The binder covers a mostly helical surface on a nuclear transport factor 2 family protein from Weeksellaceae, where aromatic side chains lie among polar amides, with loops at either edge.

Target sequence: MKTILNTLLLIILNFTGTFNAQKTPLDTLNYLKQFEINKAQYINKPLSILLNNMTAIKPKTHWGDSNPNNKNAVVSTMFNFCEKYYTFNNAITMRITWDISFPRSEVEFPQNNNNFYYTNEEKLFYQDKIVKDISVYRR

Starting nanobody: QVQLVESGGGLVQVGGSLRLSCVVSGSTFSNNTVGWYRQAPGKRREMVADIFVTGYKYYAGSVKGRFTISRDNAKKTSYLQMNNVKPEDTGVYYCRLFSGGTYWGQGTQVTVSS

Predicted starting complex, target first:
Amino acid sequence: MKTILNTLLLIILNFTGTFNAQKTPLDTLNYLKQFEINKAQYINKPLSILLNNMTAIKPKTHWGDSNPNNKNAVVSTMFNFCEKYYTFNNAITMRITWDISFPRSEVEFPQNNNNFYYTNEEKLFYQDKIVKDISVYRR
Amino acid sequence: QVQLVESGGGLVQVGGSLRLSCVVSGSTFSNNTVGWYRQAPGKRREMVADIFVTGYKYYAGSVKGRFTISRDNAKKTSYLQMNNVKPEDTGVYYCRLFSGGTYWGQGTQVTVSS
Repeated sequence: MKTILNTLLLIILNFTGTFNAQKTPLDTLNYLKQFEINKAQYINKPLSILLNNMTAIKPKTHWGDSNPNNKNAVVSTMFNFCEKYYTFNNAITMRITWDISFPRSEVEFPQNNNNFYYTNEEKLFYQDKIVKDISVYRR
Repeated sequence: QVQLVESGGGLVQVGGSLRLSCVVSGSTFSNNTVGWYRQAPGKRREMVADIFVTGYKYYAGSVKGRFTISRDNAKKTSYLQMNNVKPEDTGVYYCRLFSGGTYWGQGTQVTVSS
């Protein structure tokens, strides 16, 4: 005898199947926003704490930012979560402000060598840096 | 001091359903993101679903539309309703709590048979 479970399966597929099949930029933005909303759990802690909890979506590229009065000190990093060639209207960014800035030269080797992609080298570089602030936005 | 205990695993036929539970002690729970993860033999542990403090739910693509994560803050319990299970859903299912760090339960085995 076919079970009640087959009926429940059909109902679930009818309600959600096509709408849940594909990740959208809004899904990505909403997911990342959760970490901004709950930033108190990550501030004053190594970046690895945050990234280990962001298991569904990983950064794609990283871009250092400096204050105008000291362009050689990276005070924050913009992590983008879309393919590098993705259109301008869909760039979703998590900006991490660092507790202690670091010299731009320290990140330039992996960044230039890896064409701004976030690789394991970038993970090792950032993982122990202390987070001061998190903001999530879309262009 | 934080403890997570999963239950509800077992043998289930392809196309069937199973409900997993995770009871948490030693934390406030309502202020914590809760997740369900799984590990098949020979594979890395992977995210299945997260439920955030805000109530926002996020699913792995492989389970979206079939699994539902929920929480009952009064009982300090998270549930994973698994519907239309497939052989690739076989594995040990772990509850994860994020509270200043990561806490894991011991896991509960789910085996999908034809």

Numbering runs sequentially along each chain, not by an antibody scheme. All structures and binding outcomes here are computed, not measured. Each trial alters the baseline, the best design so far.

## Trial 1

Problem: Binder Tyr58 in CDR2 rests on target Tyr31 and Ala56. In CDR3, Arg96 hydrogen-bonds to target Asn52 and Asn53, while Phe98 and, marginally, Thr102 touch Asn53. Which is predicted to bind more tightly, Y58K/R96F/F98S/T102H or the baseline?

Solution: The baseline, by far. The variant finds no reliable placement. Losing two rings and arginine's hydrogen bonds may all contribute.

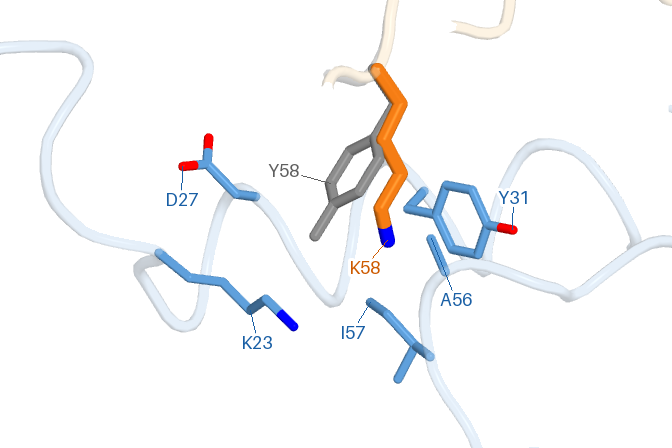
Y58K overlaid on the earlier pose near target Tyr31 and Ala56, with the old side chain gray, the new orange and target residues blue. Each close-up shows one of several predicted models, with close polar atoms joined by dashes; the text follows the consensus of the predictions, so the two can differ.

## Trial 2

Problem: Binder Asn31 bonds through its backbone to target Gln41, and Phe52 lies against target Tyr31, Gln34 and Phe35. Binder Tyr56 contacts target Asn30, Tyr31 and Gln34 and bonds to the Asp27 backbone. True or false: N31D/F52L/Y56F/R96T would cost predicted binding.

Solution: True, and heavily. No convincing complex forms. Leucine may cover the aromatic patch poorly, and threonine lacks arginine's reach, but neither is tested alone.

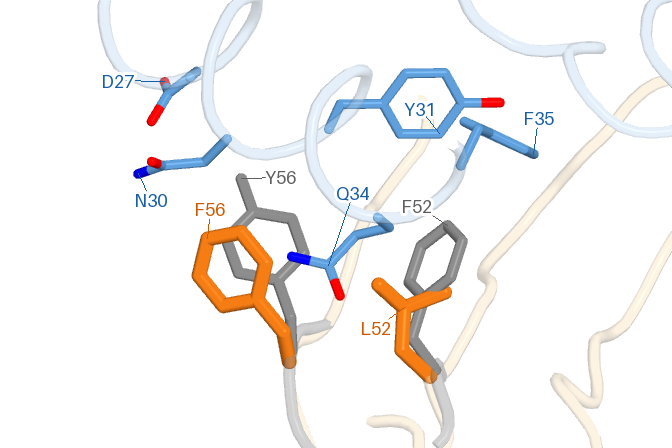
F52L/Y56F overlaid on the earlier pose beside target Asp27, Tyr31 and Phe35.

## Trial 3

Problem: Binder Thr54 hydrogen-bonds to target Gln34 and touches Ile37, while binder Asp50 grazes target Tyr31 and Thr55. Does N31M/D50N/T54S/F98L, which also alters the contacts with target Gln41 and Asn53, damage the modelled interface?

Solution: Yes, predicted binding suffers badly, and the docking is uncertain. Serine and leucine offer less packing surface than the residues they replace, which is one possible cause.

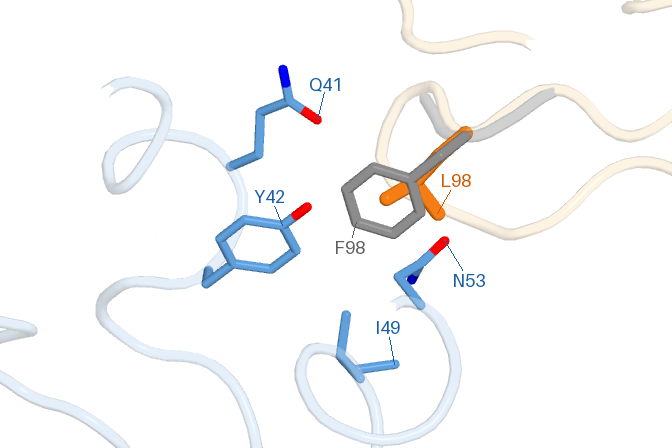
F98L overlaid on the earlier pose among target Tyr42, Ile49 and Asn53.

## Trial 4

Problem: Y58R alone exchanges the ring lying on target Tyr31 and Ala56 for a long, charged side chain. Does the variant or the baseline bind better in the prediction?

Solution: The baseline, by a wide margin. This single replacement leaves no dependable pose, suggesting that the patch suits a ring better than a flexible cation.

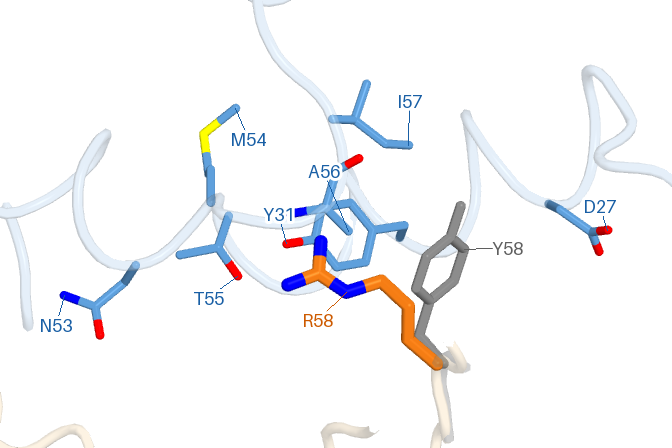
Y58R overlaid on the earlier pose near target Tyr31, Ala56 and Ile57.

## Trial 5

Problem: F52L/Y56T/Y58F/F98W changes the three CDR2 rings around target Tyr31 and enlarges the ring on target Asn53. True or false: computed binding falls.

Solution: True, steeply, with no settled arrangement. Removing rings at binder positions 52 and 56 plausibly undoes the packing, though tryptophan could also crowd its neighbours.

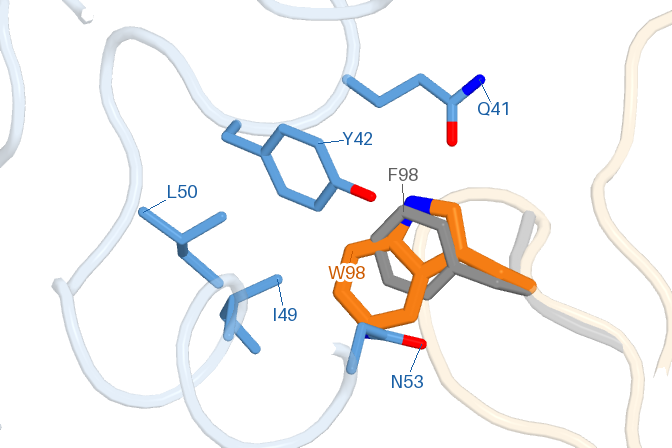
F98W overlaid on the earlier pose beside target Tyr42, Ile49 and Asn53.

## Trial 6

Problem: F52W/Y56F/F98L/T102L alters two rings against target Tyr31 and Gln34 and puts leucine at two positions touching target Asn53. Is the predicted interface harmed?

Solution: Yes, severely, and the model cannot place the binder with confidence. Tryptophan may be too bulky, or the lost ring at 98 may matter more.

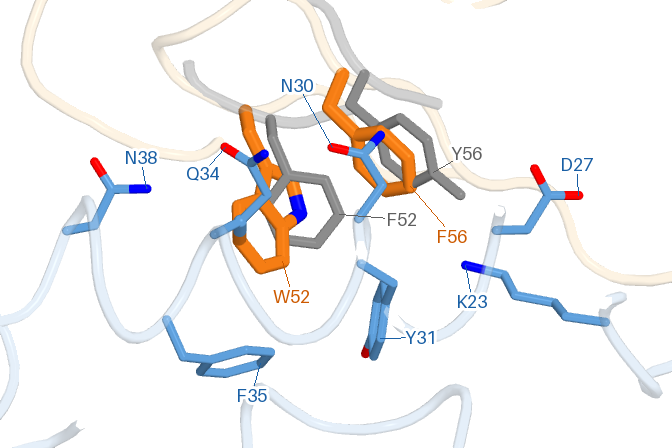
F52W/Y56F beside target Asp27, Tyr31, Gln34 and Phe35.

## Trial 7

Problem: Y56D/Y58F/R96T/F98M changes the binder's tyrosines on target Tyr31 and its main CDR3 contacts with target Asn53. Which should bind more tightly, variant or baseline?

Solution: The baseline is strongly favored, and the variant's pose is unresolved. Aspartate near target Asp27 could be repelled, although the other replacements cloud that explanation.

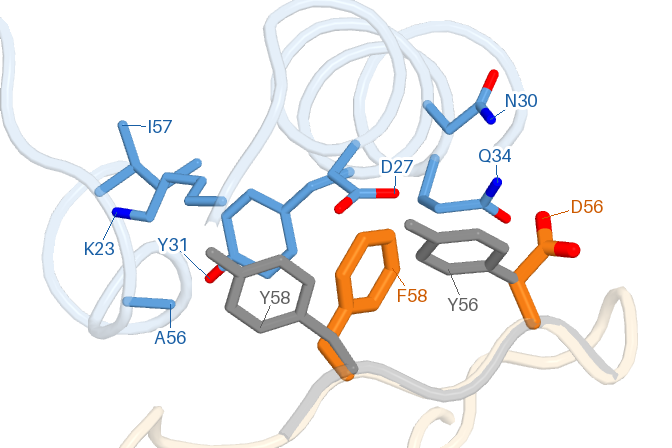
Y56D/Y58F overlaid on the earlier pose near target Asp27, Tyr31 and Ala56.

## Trial 8

Problem: Binder Asp50 only skims the target, whereas Phe52 sits against target Tyr31, Gln34 and Phe35. True or false: D50S/F52R weakens predicted binding.

Solution: True, greatly. No credible pose emerges. A charge on that aromatic patch is the likelier cause, though D50S is not separated from it.

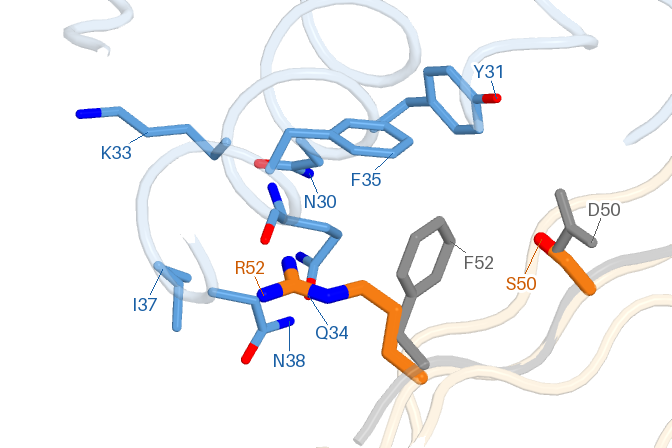
D50S/F52R overlaid on the earlier pose near target Tyr31, Gln34 and Phe35.

## Trial 9

Problem: Binder Val53 in CDR2 hardly reaches target Asn38, and the hydroxyl-bearing Tyr56 bonds to the target Asp27 backbone. Does V53Q/Y56F damage the computed interface?

Solution: No, predicted binding benefits, and this becomes the baseline. Gln53 lies against target Asn38 and hydrogen-bonds to it. Phe56 gives up the Asp27 bond but keeps the ring contacts. The longer, polar glutamine probably outweighs that loss.

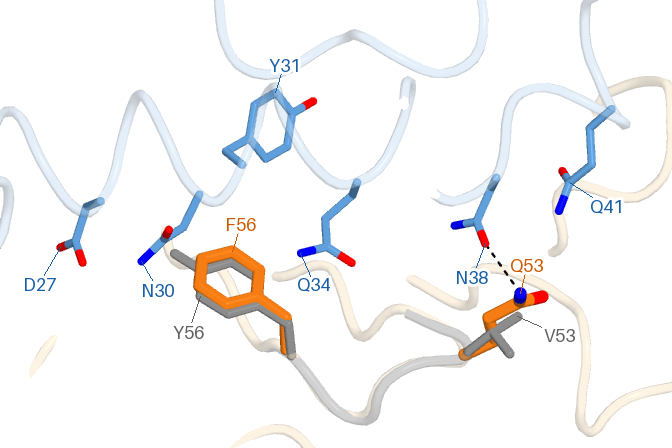
V53Q/Y56F beside target Asp27, Tyr31, Asn38 and Gln41.

## Trial 10

Problem: Binder Ser99 in CDR3 makes no lasting contact with the target. Which is expected to bind better, S99D or the baseline?

Solution: S99D is predicted to, and it is carried forward. Asp99 makes no steady contact either, but binder Asn31 regains its backbone bond to target Gln41. The effect may be indirect, as the local contacts do not explain it.

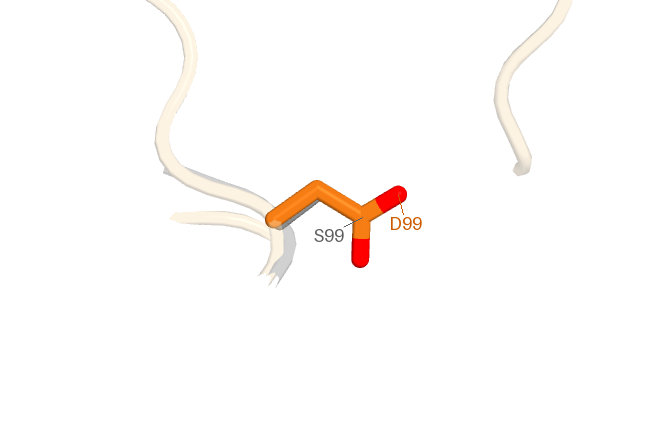
S99D, with no target residue near enough to be drawn.

## Trial 11

Problem: Binder Tyr58 now touches target Asp27, Tyr31, Ala56 and Ile57, while Gly101 in CDR3 has no steady partner. True or false: Y58V/G101E costs predicted binding.

Solution: False; it stays about level, and the baseline is kept. Val58 reaches only Tyr31, Glu101 gains no partner, and the pose shifts. Binder Thr33, Tyr37 and Met47 lose their contacts with target Asn53, Thr55 and Ala56. New ones may compensate: binder Thr54 and Phe98 lean on target Gln34 and Gln41, and the Gly100 backbone bonds to target Lys45.

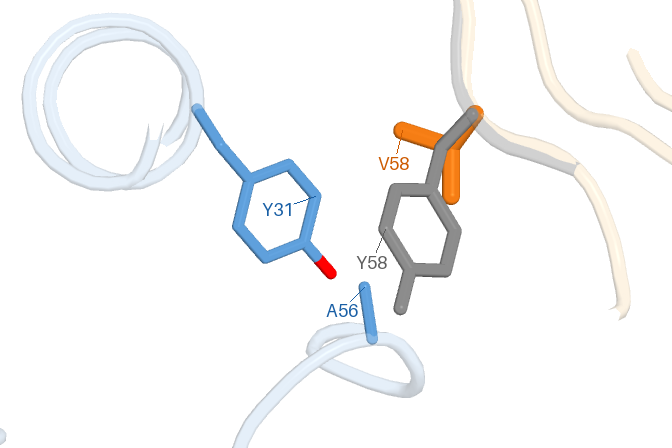
Y58V near target Tyr31 and Ala56, with the old binder overlaid on the new pose.

## Trial 12

Problem: Binder Thr33 in CDR1 nestles against target Asn53 and hydrogen-bonds to it. Would T33I hurt the modelled interface?

Solution: Yes, predicted binding drops sharply, with no trustworthy pose. Isoleucine lacks the hydroxyl and adds bulk, probably a poor match for a closely held amide.

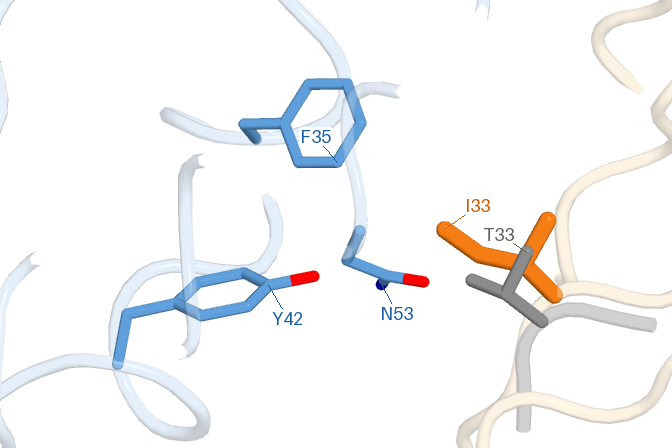
T33I beside target Phe35, Tyr42 and Asn53.

## Trial 13

Problem: Y58V alone shortens the side chain spanning target Asp27, Tyr31, Ala56 and Ile57. Does the prediction prefer the variant or the baseline?

Solution: The baseline. Val58 retains only Tyr31, and binder Thr33 loses its bond to target Asn53. Binder Lys64 trades its salt bridge with target Asp27 for a bond to the Thr24 backbone. Valine seems too small here, and G101E apparently offset that in trial 11.

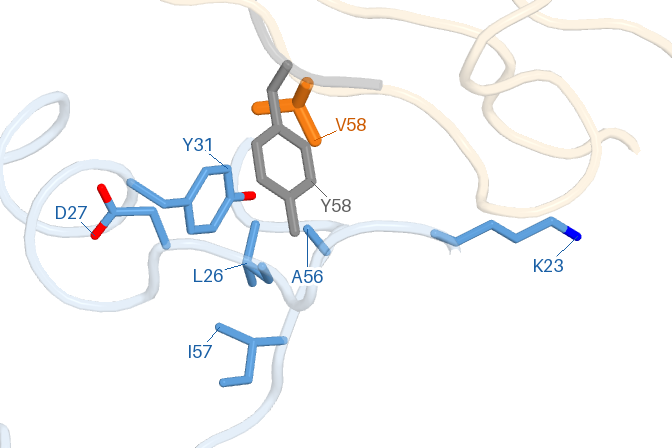
Y58V near target Asp27, Tyr31, Ala56 and Ile57.

## Trial 14

Problem: Binder Phe56 lies on target Asn30, Tyr31 and Gln34. Binder Gly100 brushes target Ile49, while Lys57 and Gly101 have no steady partners. True or false: F56Y/K57I/G100Q/G101E lowers predicted binding.

Solution: False; it improves, giving a new baseline. Tyr56 restores the bond to the target Asp27 backbone, although Tyr58 no longer touches that residue. Gln100 grazes target Lys45 and Ile49, and Ile57 and Glu101 stay clear. The hydroxyl is a plausible contributor, but no replacement can be credited alone.

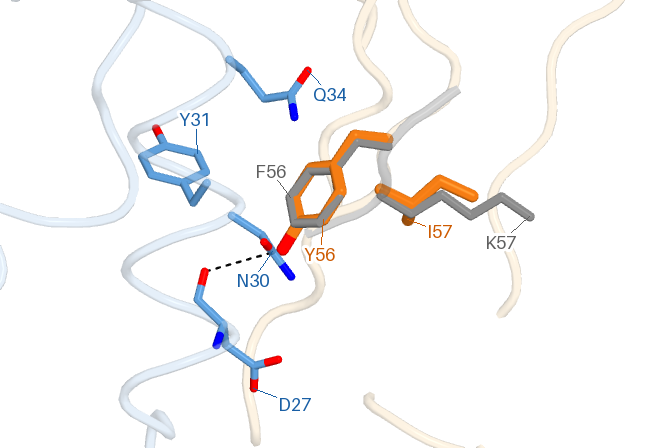
F56Y/K57I near target Asp27, Asn30, Tyr31 and Gln34.

## Trial 15

Problem: Binder Gln53 rests on target Asn38 and now hydrogen-bonds to both Asn38 and Gln41. Does Q53V damage the predicted interface?

Solution: Yes, considerably, so the baseline stands. Valine scarcely reaches either amide and cannot bond to them through its side chain. This supports glutamine as the likely source of the gain in trial 9.

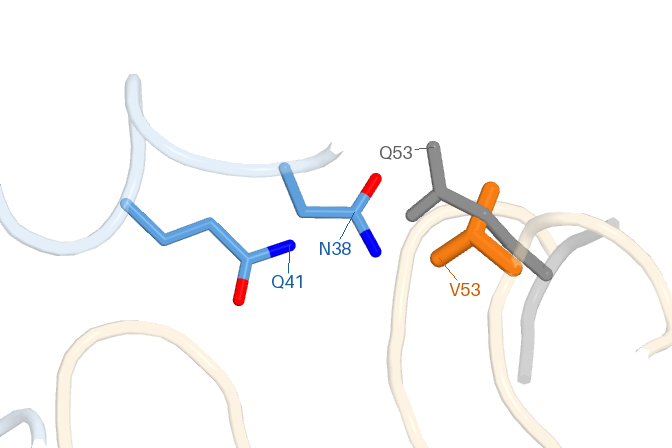
Q53V beside target Asn38 and Gln41, with the old binder overlaid on the new pose.

## What the predictions favor

The best design comes from trial 14 and carries V53Q/K57I/S99D/G100Q/G101E. It is predicted to bind far better than the start, with moderate confidence in its interface.

Final sequence: QVQLVESGGGLVQVGGSLRLSCVVSGSTFSNNTVGWYRQAPGKRREMVADIFQTGYIYYAGSVKGRFTISRDNAKKTSYLQMNNVKPEDTGVYYCRLFDQETYWGQGTQVTVSS

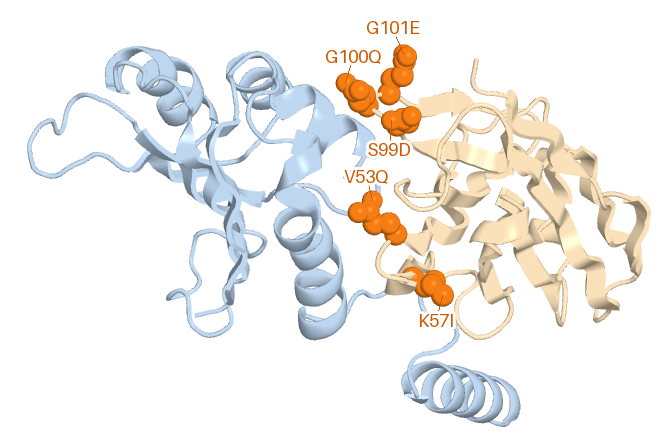
The final complex, with the target pale blue, the binder pale orange and side chains that differ from the start as orange spheres.

The predictions favor aromatic rings around target Tyr31, supplied by binder Phe52, Tyr56 and Tyr58. Position 58 has the clearest evidence, since arginine and valine each do worse alone. Phenylalanine is tolerated at 56, though tyrosine adds a hydrogen bond.

The target's amides call for polar partners: binder Gln53 for Asn38 and Gln41, Thr33 for Asn53, Thr54 for Gln34, and Arg96 for Asn52 and Asn53. Binder Phe98 covers target Tyr42 and Ile49, while framework Tyr37, Met47 and Lys64 meet target Thr55, Ala56 and Asp27. Support for keeping residues 52, 54, 96 and 98 comes only from contacts and combined replacements.

Binder positions 57 and 99 to 101, at the fringe, accept change, including acidic residues at 99 and 101. The predictions argue against valine at 53, isoleucine at 33, small or positively charged residues at 58, and changing several central contacts at once.